Nanobody design against an HPr domain-containing protein

The target, an HPr domain-containing protein from unclassified Candidatus Omnitrophota (possibly one domain of it): MPIIKKKMIVKNKQGLHARPAAVFVQIANKFDARITVSCGKEQVNGKSIMGILMLGAEKESSIVIETDGEDAQLAMAELEKIVTKEEGL

The starting nanobody: QVQLVESGGGLAQAGGSLRLSCAASGRFSELKVAAWFRQPPGKEREFVAAGNLRGGNTYYADSVKGRFTISRDNAKNTVYLQMNSLKPEDTAVYYCAANTNLFGLGSSEFEYWGQGTQVTVSS

In silico complex, binder last:
Amino acid sequence: MPIIKKKMIVKNKQGLHARPAAVFVQIANKFDARITVSCGKEQVNGKSIMGILMLGAEKESSIVIETDGEDAQLAMAELEKIVTKEEGL
Amino acid sequence: QVQLVESGGGLAQAGGSLRLSCAASGRFSELKVAAWFRQPPGKEREFVAAGNLRGGNTYYADSVKGRFTISRDNAKNTVYLQMNSLKPEDTAVYYCAANTNLFGLGSSEFEYWGQGTQVTVSS
Repeated sequence: MPIIKKKMIVKNKQGLHARPAAVFVQIANKFDARITVSCGKEQVNGKSIMGILMLGAEKESSIVIETDGEDAQLAMAELEKIVTKEEGL
Repeated sequence: QVQLVESGGGLAQAGGSLRLSCAASGRFSELKVAAWFRQPPGKEREFVAAGNLRGGNTYYADSVKGRFTISRDNAKNTVYLQMNSLKPEDTAVYYCAANTNLFGLGSSEFEYWGQGTQVTVSS
């Protein structure tokens, strides 16, 4: 099964902090795929609220999401919506 | 290559305060995350608080949010847990933990652990 890796710019006005981070992790945990989020040289487990908050990706930061598993394509699509949506939740 | 030693535990009254310290020896500058865990009597170890040592990001368990504050003093290579409005439910052995990366942050995945310090809160 292919590993999906996609670079994107954080467009959410709050970045991956607070509520957007919680929503990201909540959605990520609905999928079986392994999910990794990278920003710069740092890499975190995308299903870990502590990881996502410690990463702390700001608006306009470049991140890479990697999804690996049978539902990897669906996971990527949903997570990209959260990251690239310009309005807050 | 890092040793962690907790201090500041003891006996407190409900509603009181304590400040725990976690002194790191060795290469403190290699650490990226510090965290506090606790093990209440007869229960599994549970997460309390974490902080990014390179930035200001923090995260707290719901049960302590608003009452506990994690902080650090880089000059002293020390991480703190300020515990206010203590409750009997906060009684536990408190552990300091630290990591050199942001990936493995589950309770069983931290690289370095202290020996623990007992906190007892009486009603």

Numbering is sequential along each chain, not by antibody convention. The target site combines a hydrophobic helix face (I49, M50, L53, M54, L55), a neighboring strand (E42 to N45) and a loop carrying G56 and E58. Binder F47 and A50 rest on target M50, CDR2 lies against the helix, and CDR3 spans helix and strand.

All structures and binding changes here are computed by a model that judges predicted interfaces, and none is measured. Each design modifies the template, meaning the best design so far.

1. K32H replaces a CDR1 lysine salt-bridged to target E42, and G51D a CDR2 glycine that grazes target M54. The calculation strongly disfavors the pair, and no reliable pose emerges. Mostly neutral histidine probably weakens the bridge, while aspartate may not fit the glycine's space.

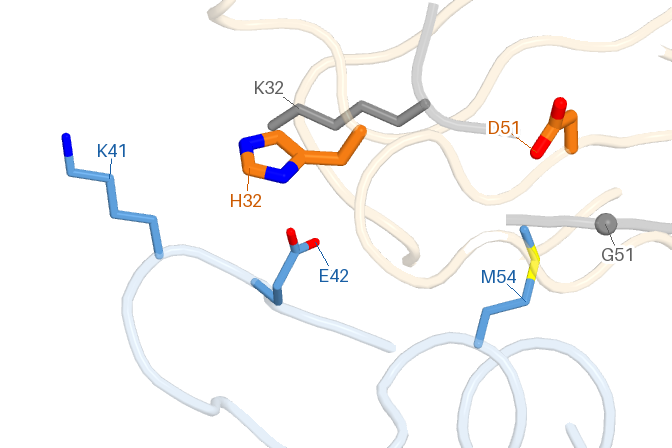
K32H and G51D near target K41, E42 and M54, with old side chains gray, new ones orange and target residues blue. The close-ups each come from a single predicted structure, whose polar contacts are dashed; the text counts only contacts that most of the models share.

2. G51R, N57Y and Y59N all alter CDR2. The glycine skims target M54, the asparagine hydrogen-bonds to target L53's backbone, and the tyrosine covers target I49, M50 and L53. This design underperforms in silico. Its placement is uncertain, but removing the ring from that hydrophobic patch is a plausible cost.

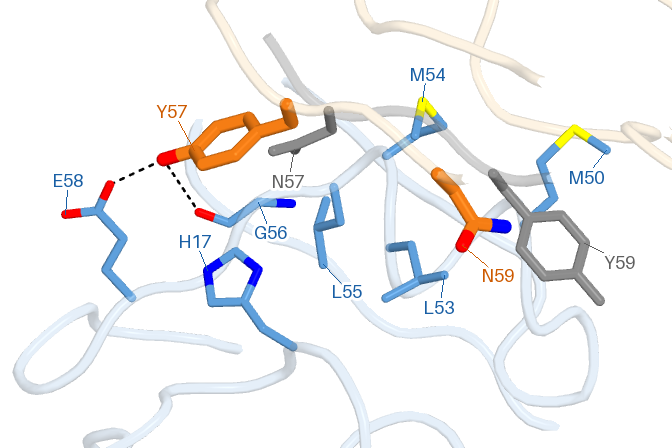
N57Y and Y59N beside target M50, L53 and M54.

3. V33I enlarges a CDR1 contact with target M54, G55R changes a CDR2 glycine with no stable partner, and N57L replaces the hydrogen bond to target L53. The modelled interface improves, making this the template. Binder I33 and L57 both touch target M54, though binder L105 no longer does. R55 hydrogen-bonds to the backbone of target L55 and G56, leans on the latter and salt-bridges target E58. That network looks valuable, but the swaps share the credit.

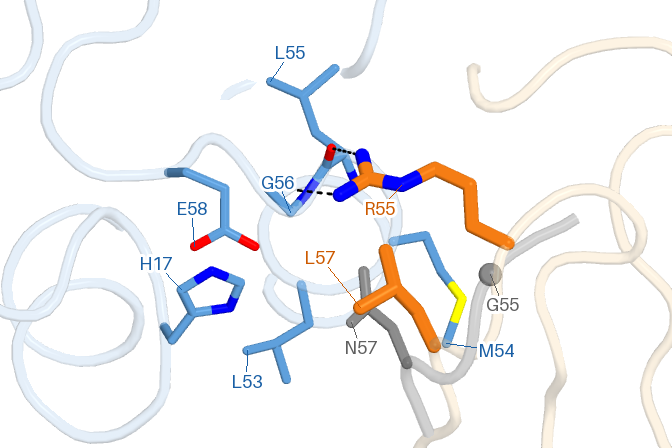
N57L and G55R with target L53, M54, L55, G56 and E58.

4. R55L removes the arginine paired with target E58, L57W enlarges a contact with target M54, and L102K replaces a CDR3 leucine nestled against target E42, V44 and M54. The result is far inferior by the score and cannot be placed reliably. Losing the bridge and burying a charge could each contribute.

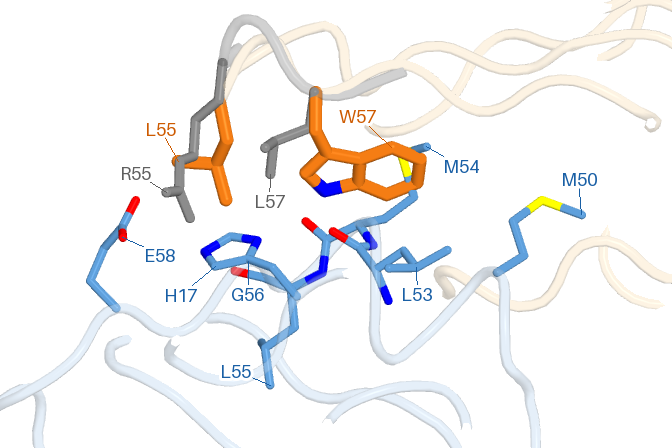
L57W and R55L, laid onto the template's pose, near target M54, G56 and E58.

5. R55Y and L57F put rings at the contacts with target E58 and M54, respectively, while F103L shrinks a CDR3 residue lying across target T36, Q43, V44 and N45. Together they are expected to hurt badly. Without a trustworthy pose, lost arginine bonds and CDR2 crowding are only suspects.

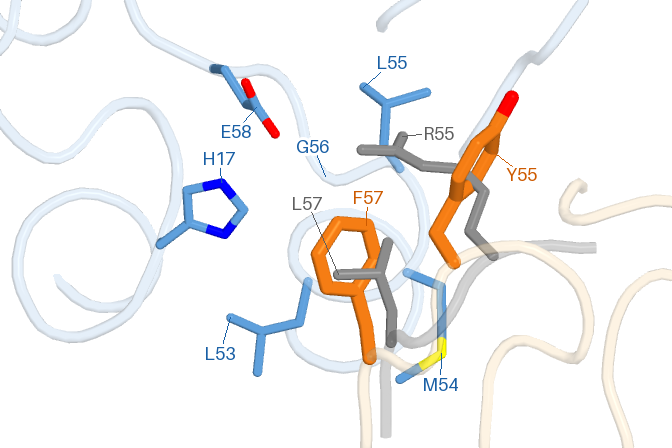
L57F and R55Y alongside target M54, G56 and E58.

6. R55W replaces the arginine holding the target loop, while L102M and F103M change both residues lying on target V44. The modelled interface deteriorates. The methionines keep their predecessors' partners, whereas W55 finds no lasting contact, so the arginine's loss is the likeliest cause.

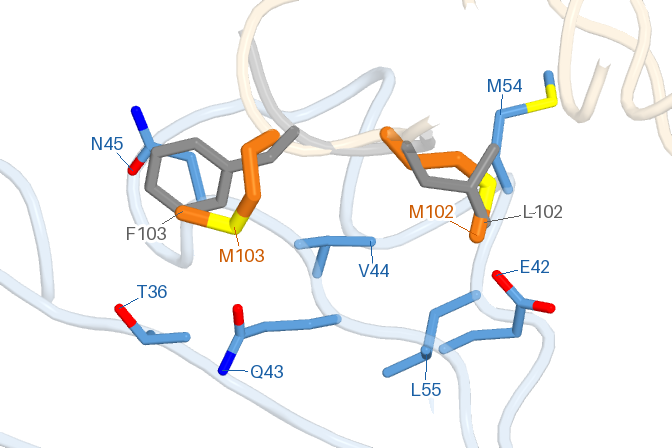
L102M and F103M against target T36, E42 to N45, and M54.

7. T58I alters a CDR2 residue that just brushes target M54, and L105R a CDR3 leucine resting on target M50. The design underperforms heavily in silico, with no dependable pose. Arginine's charge probably suits the nonpolar methionine surface poorly.

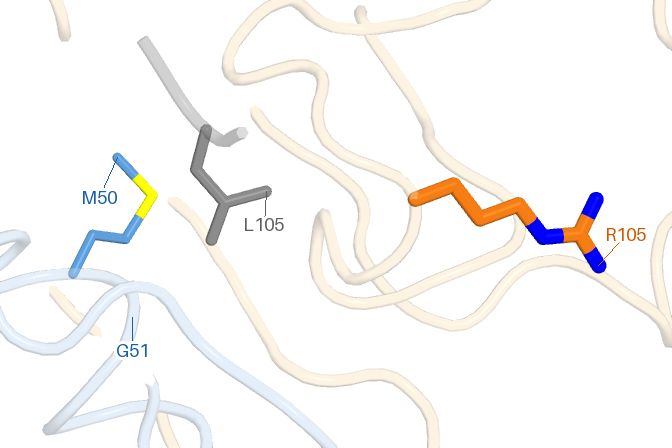
L105R, overlaid on the template's pose, by target M50 and G51.

8. R55D reverses the charge facing target E58, F103D replaces the ring on the target strand, and L105P the leucine on target M50. The combination is strongly disfavored by the calculation. Its contacts are unresolved, though charge repulsion, lost hydrophobic packing and a distorted CDR3 are all plausible.

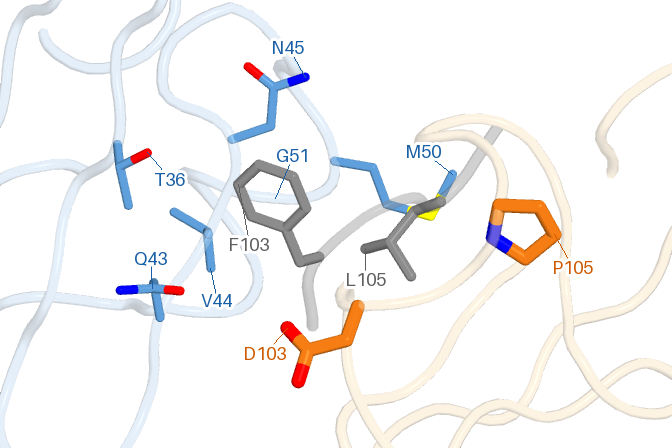
F103D and L105P, placed on the template's pose, near target Q43, V44 and M50.

9. R55K keeps a positive charge at the bridge to target E58, and L105F enlarges the contact with target M50. By the score, this design is inferior. F105 touches target M50 and G51, but K55 retains only the hydrogen bond to target L55's backbone. Lysine apparently lacks the reach and branched donor group to serve several partners, although the phenylalanine may also cost something.

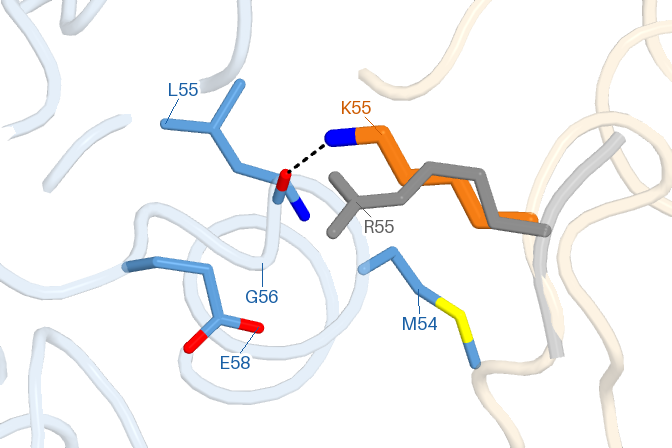
R55K with target M54, L55, G56 and E58.

10. F103L trims the residue spanning target T36 and Q43 to N45, while G106E and S107E add acids at CDR3 positions lacking stable contacts. This design outperforms the template in silico and replaces it. L103 touches only target Q43 and V44, and neither glutamate finds a partner, so contacts do not explain the gain. Leucine's acceptance here suggests that design 5 suffers mainly from its CDR2 swaps.

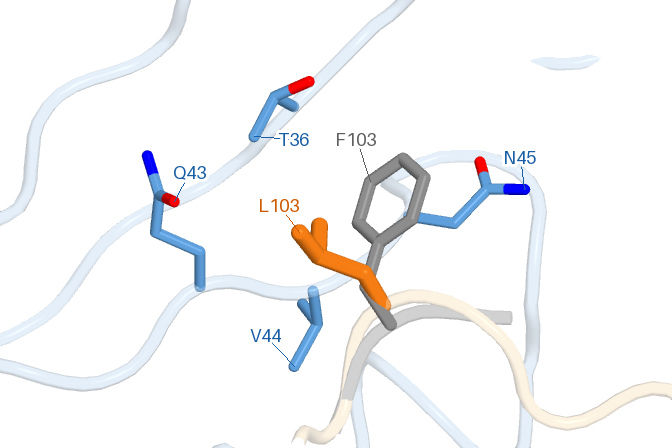
F103L beside target T36, Q43, V44 and N45.

11. L57F, L102T and L105F exchange three leucines: the first on target M54, the second on target E42, V44 and M54, the third on target M50. The modelled interface deteriorates sharply, leaving no credible pose. Threonine may underfill its hydrophobic niche while the rings crowd the helix.

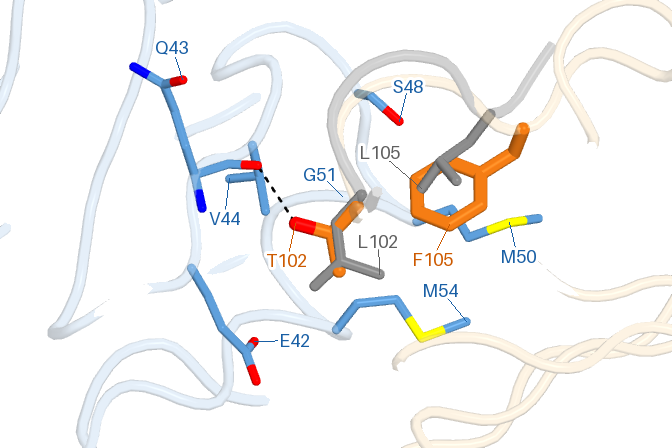
L102T and L105F among target E42, V44, M50 and M54.

12. Y59H changes the ring covering target I49, M50 and L53, and L102W the leucine between target V44 and M54. These swaps are expected to hurt greatly. The binder's position is unsettled, but histidine may cover the helix less well, and tryptophan may be too bulky.

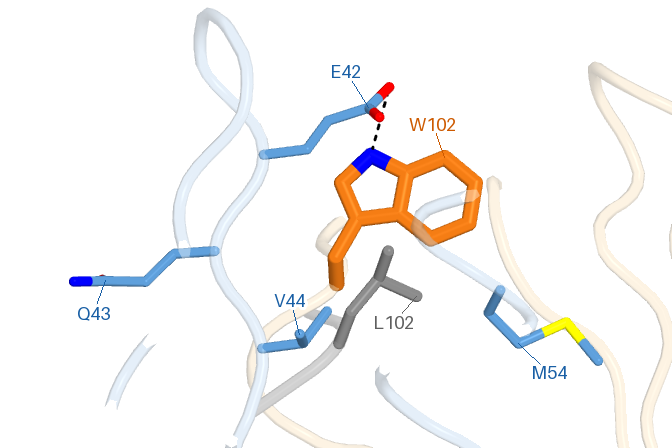
L102W near target E42, Q43, V44 and M54.

13. G56P in CDR2 and G104N in CDR3 replace binder glycines that make no persistent target contact. The calculation favors the pair, and both enter the template. Neither new residue engages the target, but binder L57 now also reaches target G56. Less flexible loops may hold the contacting residues in place better.

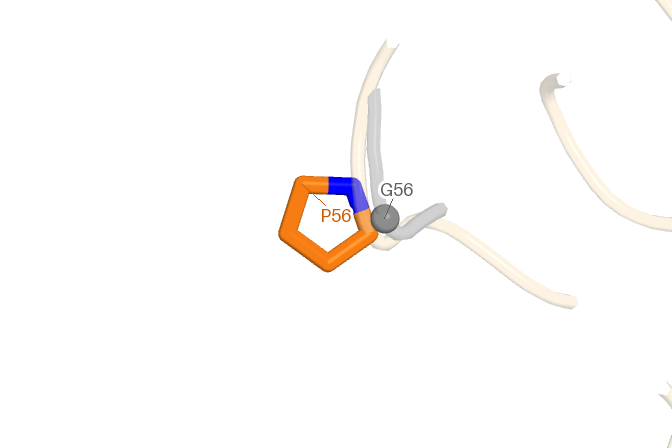
G56P in the binder, with no target residue close enough to draw.

14. T58I revisits the glancing contact with target M54, and L103M replaces a leucine that lies on target Q43 and V44, sharing a backbone hydrogen bond with Q43. The design is about level by the score, so the template stays. I58 remains peripheral, while M103 adds target T36 and N45 but loses the hydrogen bond, perhaps an even trade. This apparent tolerance of T58I points to L105R as design 7's problem.

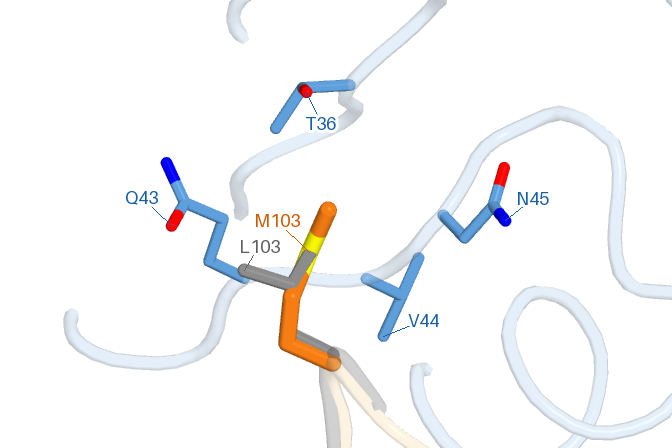
L103M along target T36, Q43, V44 and N45.

15. K32L and R55Y remove the charges paired with target E42 and E58, and L103R replaces the leucine on target Q43 and V44. In silico, the design underperforms by a wide margin. L32 still touches target E42 without a bridge, Y55 has no stable partner, and R103 keeps target Q43 but loses V44. Giving up both salt bridges and a hydrophobic contact probably explains the drop.

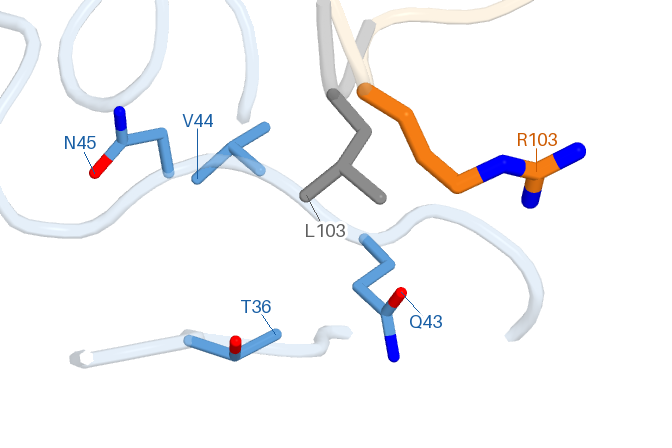
L103R next to target T36, Q43, V44 and N45.

16. N52D changes a CDR2 asparagine hydrogen-bonded to target M54's backbone, and L102W again enlarges the leucine against target E42, V44 and M54. The calculation heavily disfavors this design and yields no convincing pose. Aspartate cannot donate a hydrogen bond to a backbone carbonyl, and tryptophan may again be oversized.

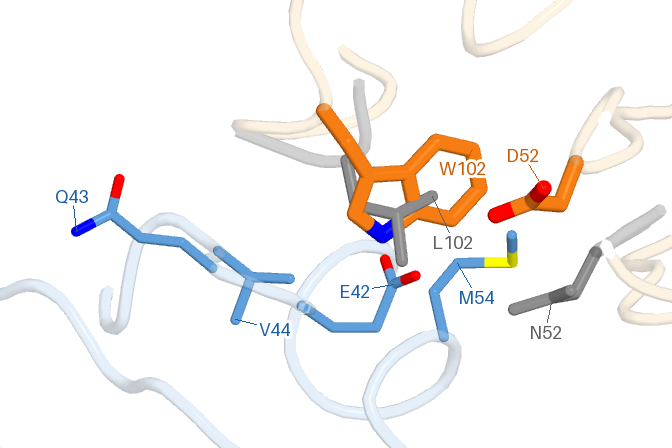
L102W and N52D with target E42, Q43, V44 and M54.

The best overall is design 13, far superior to the start by the score and with a confidently predicted interface. It carries V33I, G55R, G56P, N57L, F103L, G104N, G106E and S107E.

Its sequence: QVQLVESGGGLAQAGGSLRLSCAASGRFSELKIAAWFRQPPGKEREFVAAGNLRRPLTYYADSVKGRFTISRDNAKNTVYLQMNSLKPEDTAVYYCAANTNLLNLEESEFEYWGQGTQVTVSS

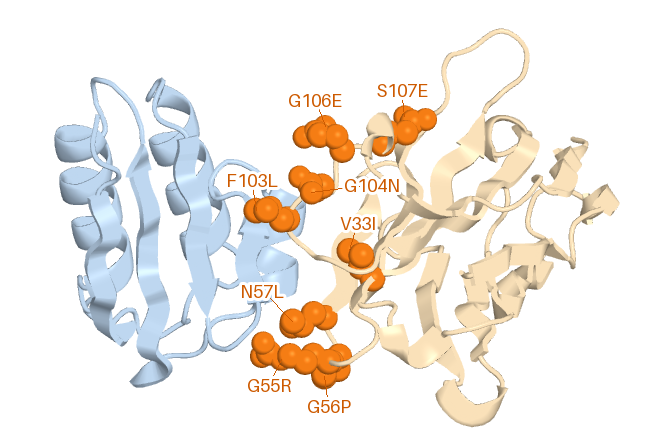
The whole final complex, target pale blue and binder pale orange, with side chains that differ from the start as orange spheres.

The predictions favor a hydrophobic cover over target M50 and M54, supplied by binder I33, F47, A50, L57, Y59, L102 and L105. Around it they favor polar anchors: binder K32 to target E42, binder N52 to the helix backbone, and arginine at binder 55 for the target's loop backbone and E58. On the target strand, binder 103 suits a nonpolar side chain such as leucine or methionine, and replacing the glycines at binder 56 and 104 with proline and asparagine is expected to help.

Because swaps always come in groups, individual preferences remain inferences. Still, the predictions favor avoiding aromatics at binder 57, bulky or polar residues at 102, charges at 51, 103 or 105, and any loss of Y59 or the polar anchors.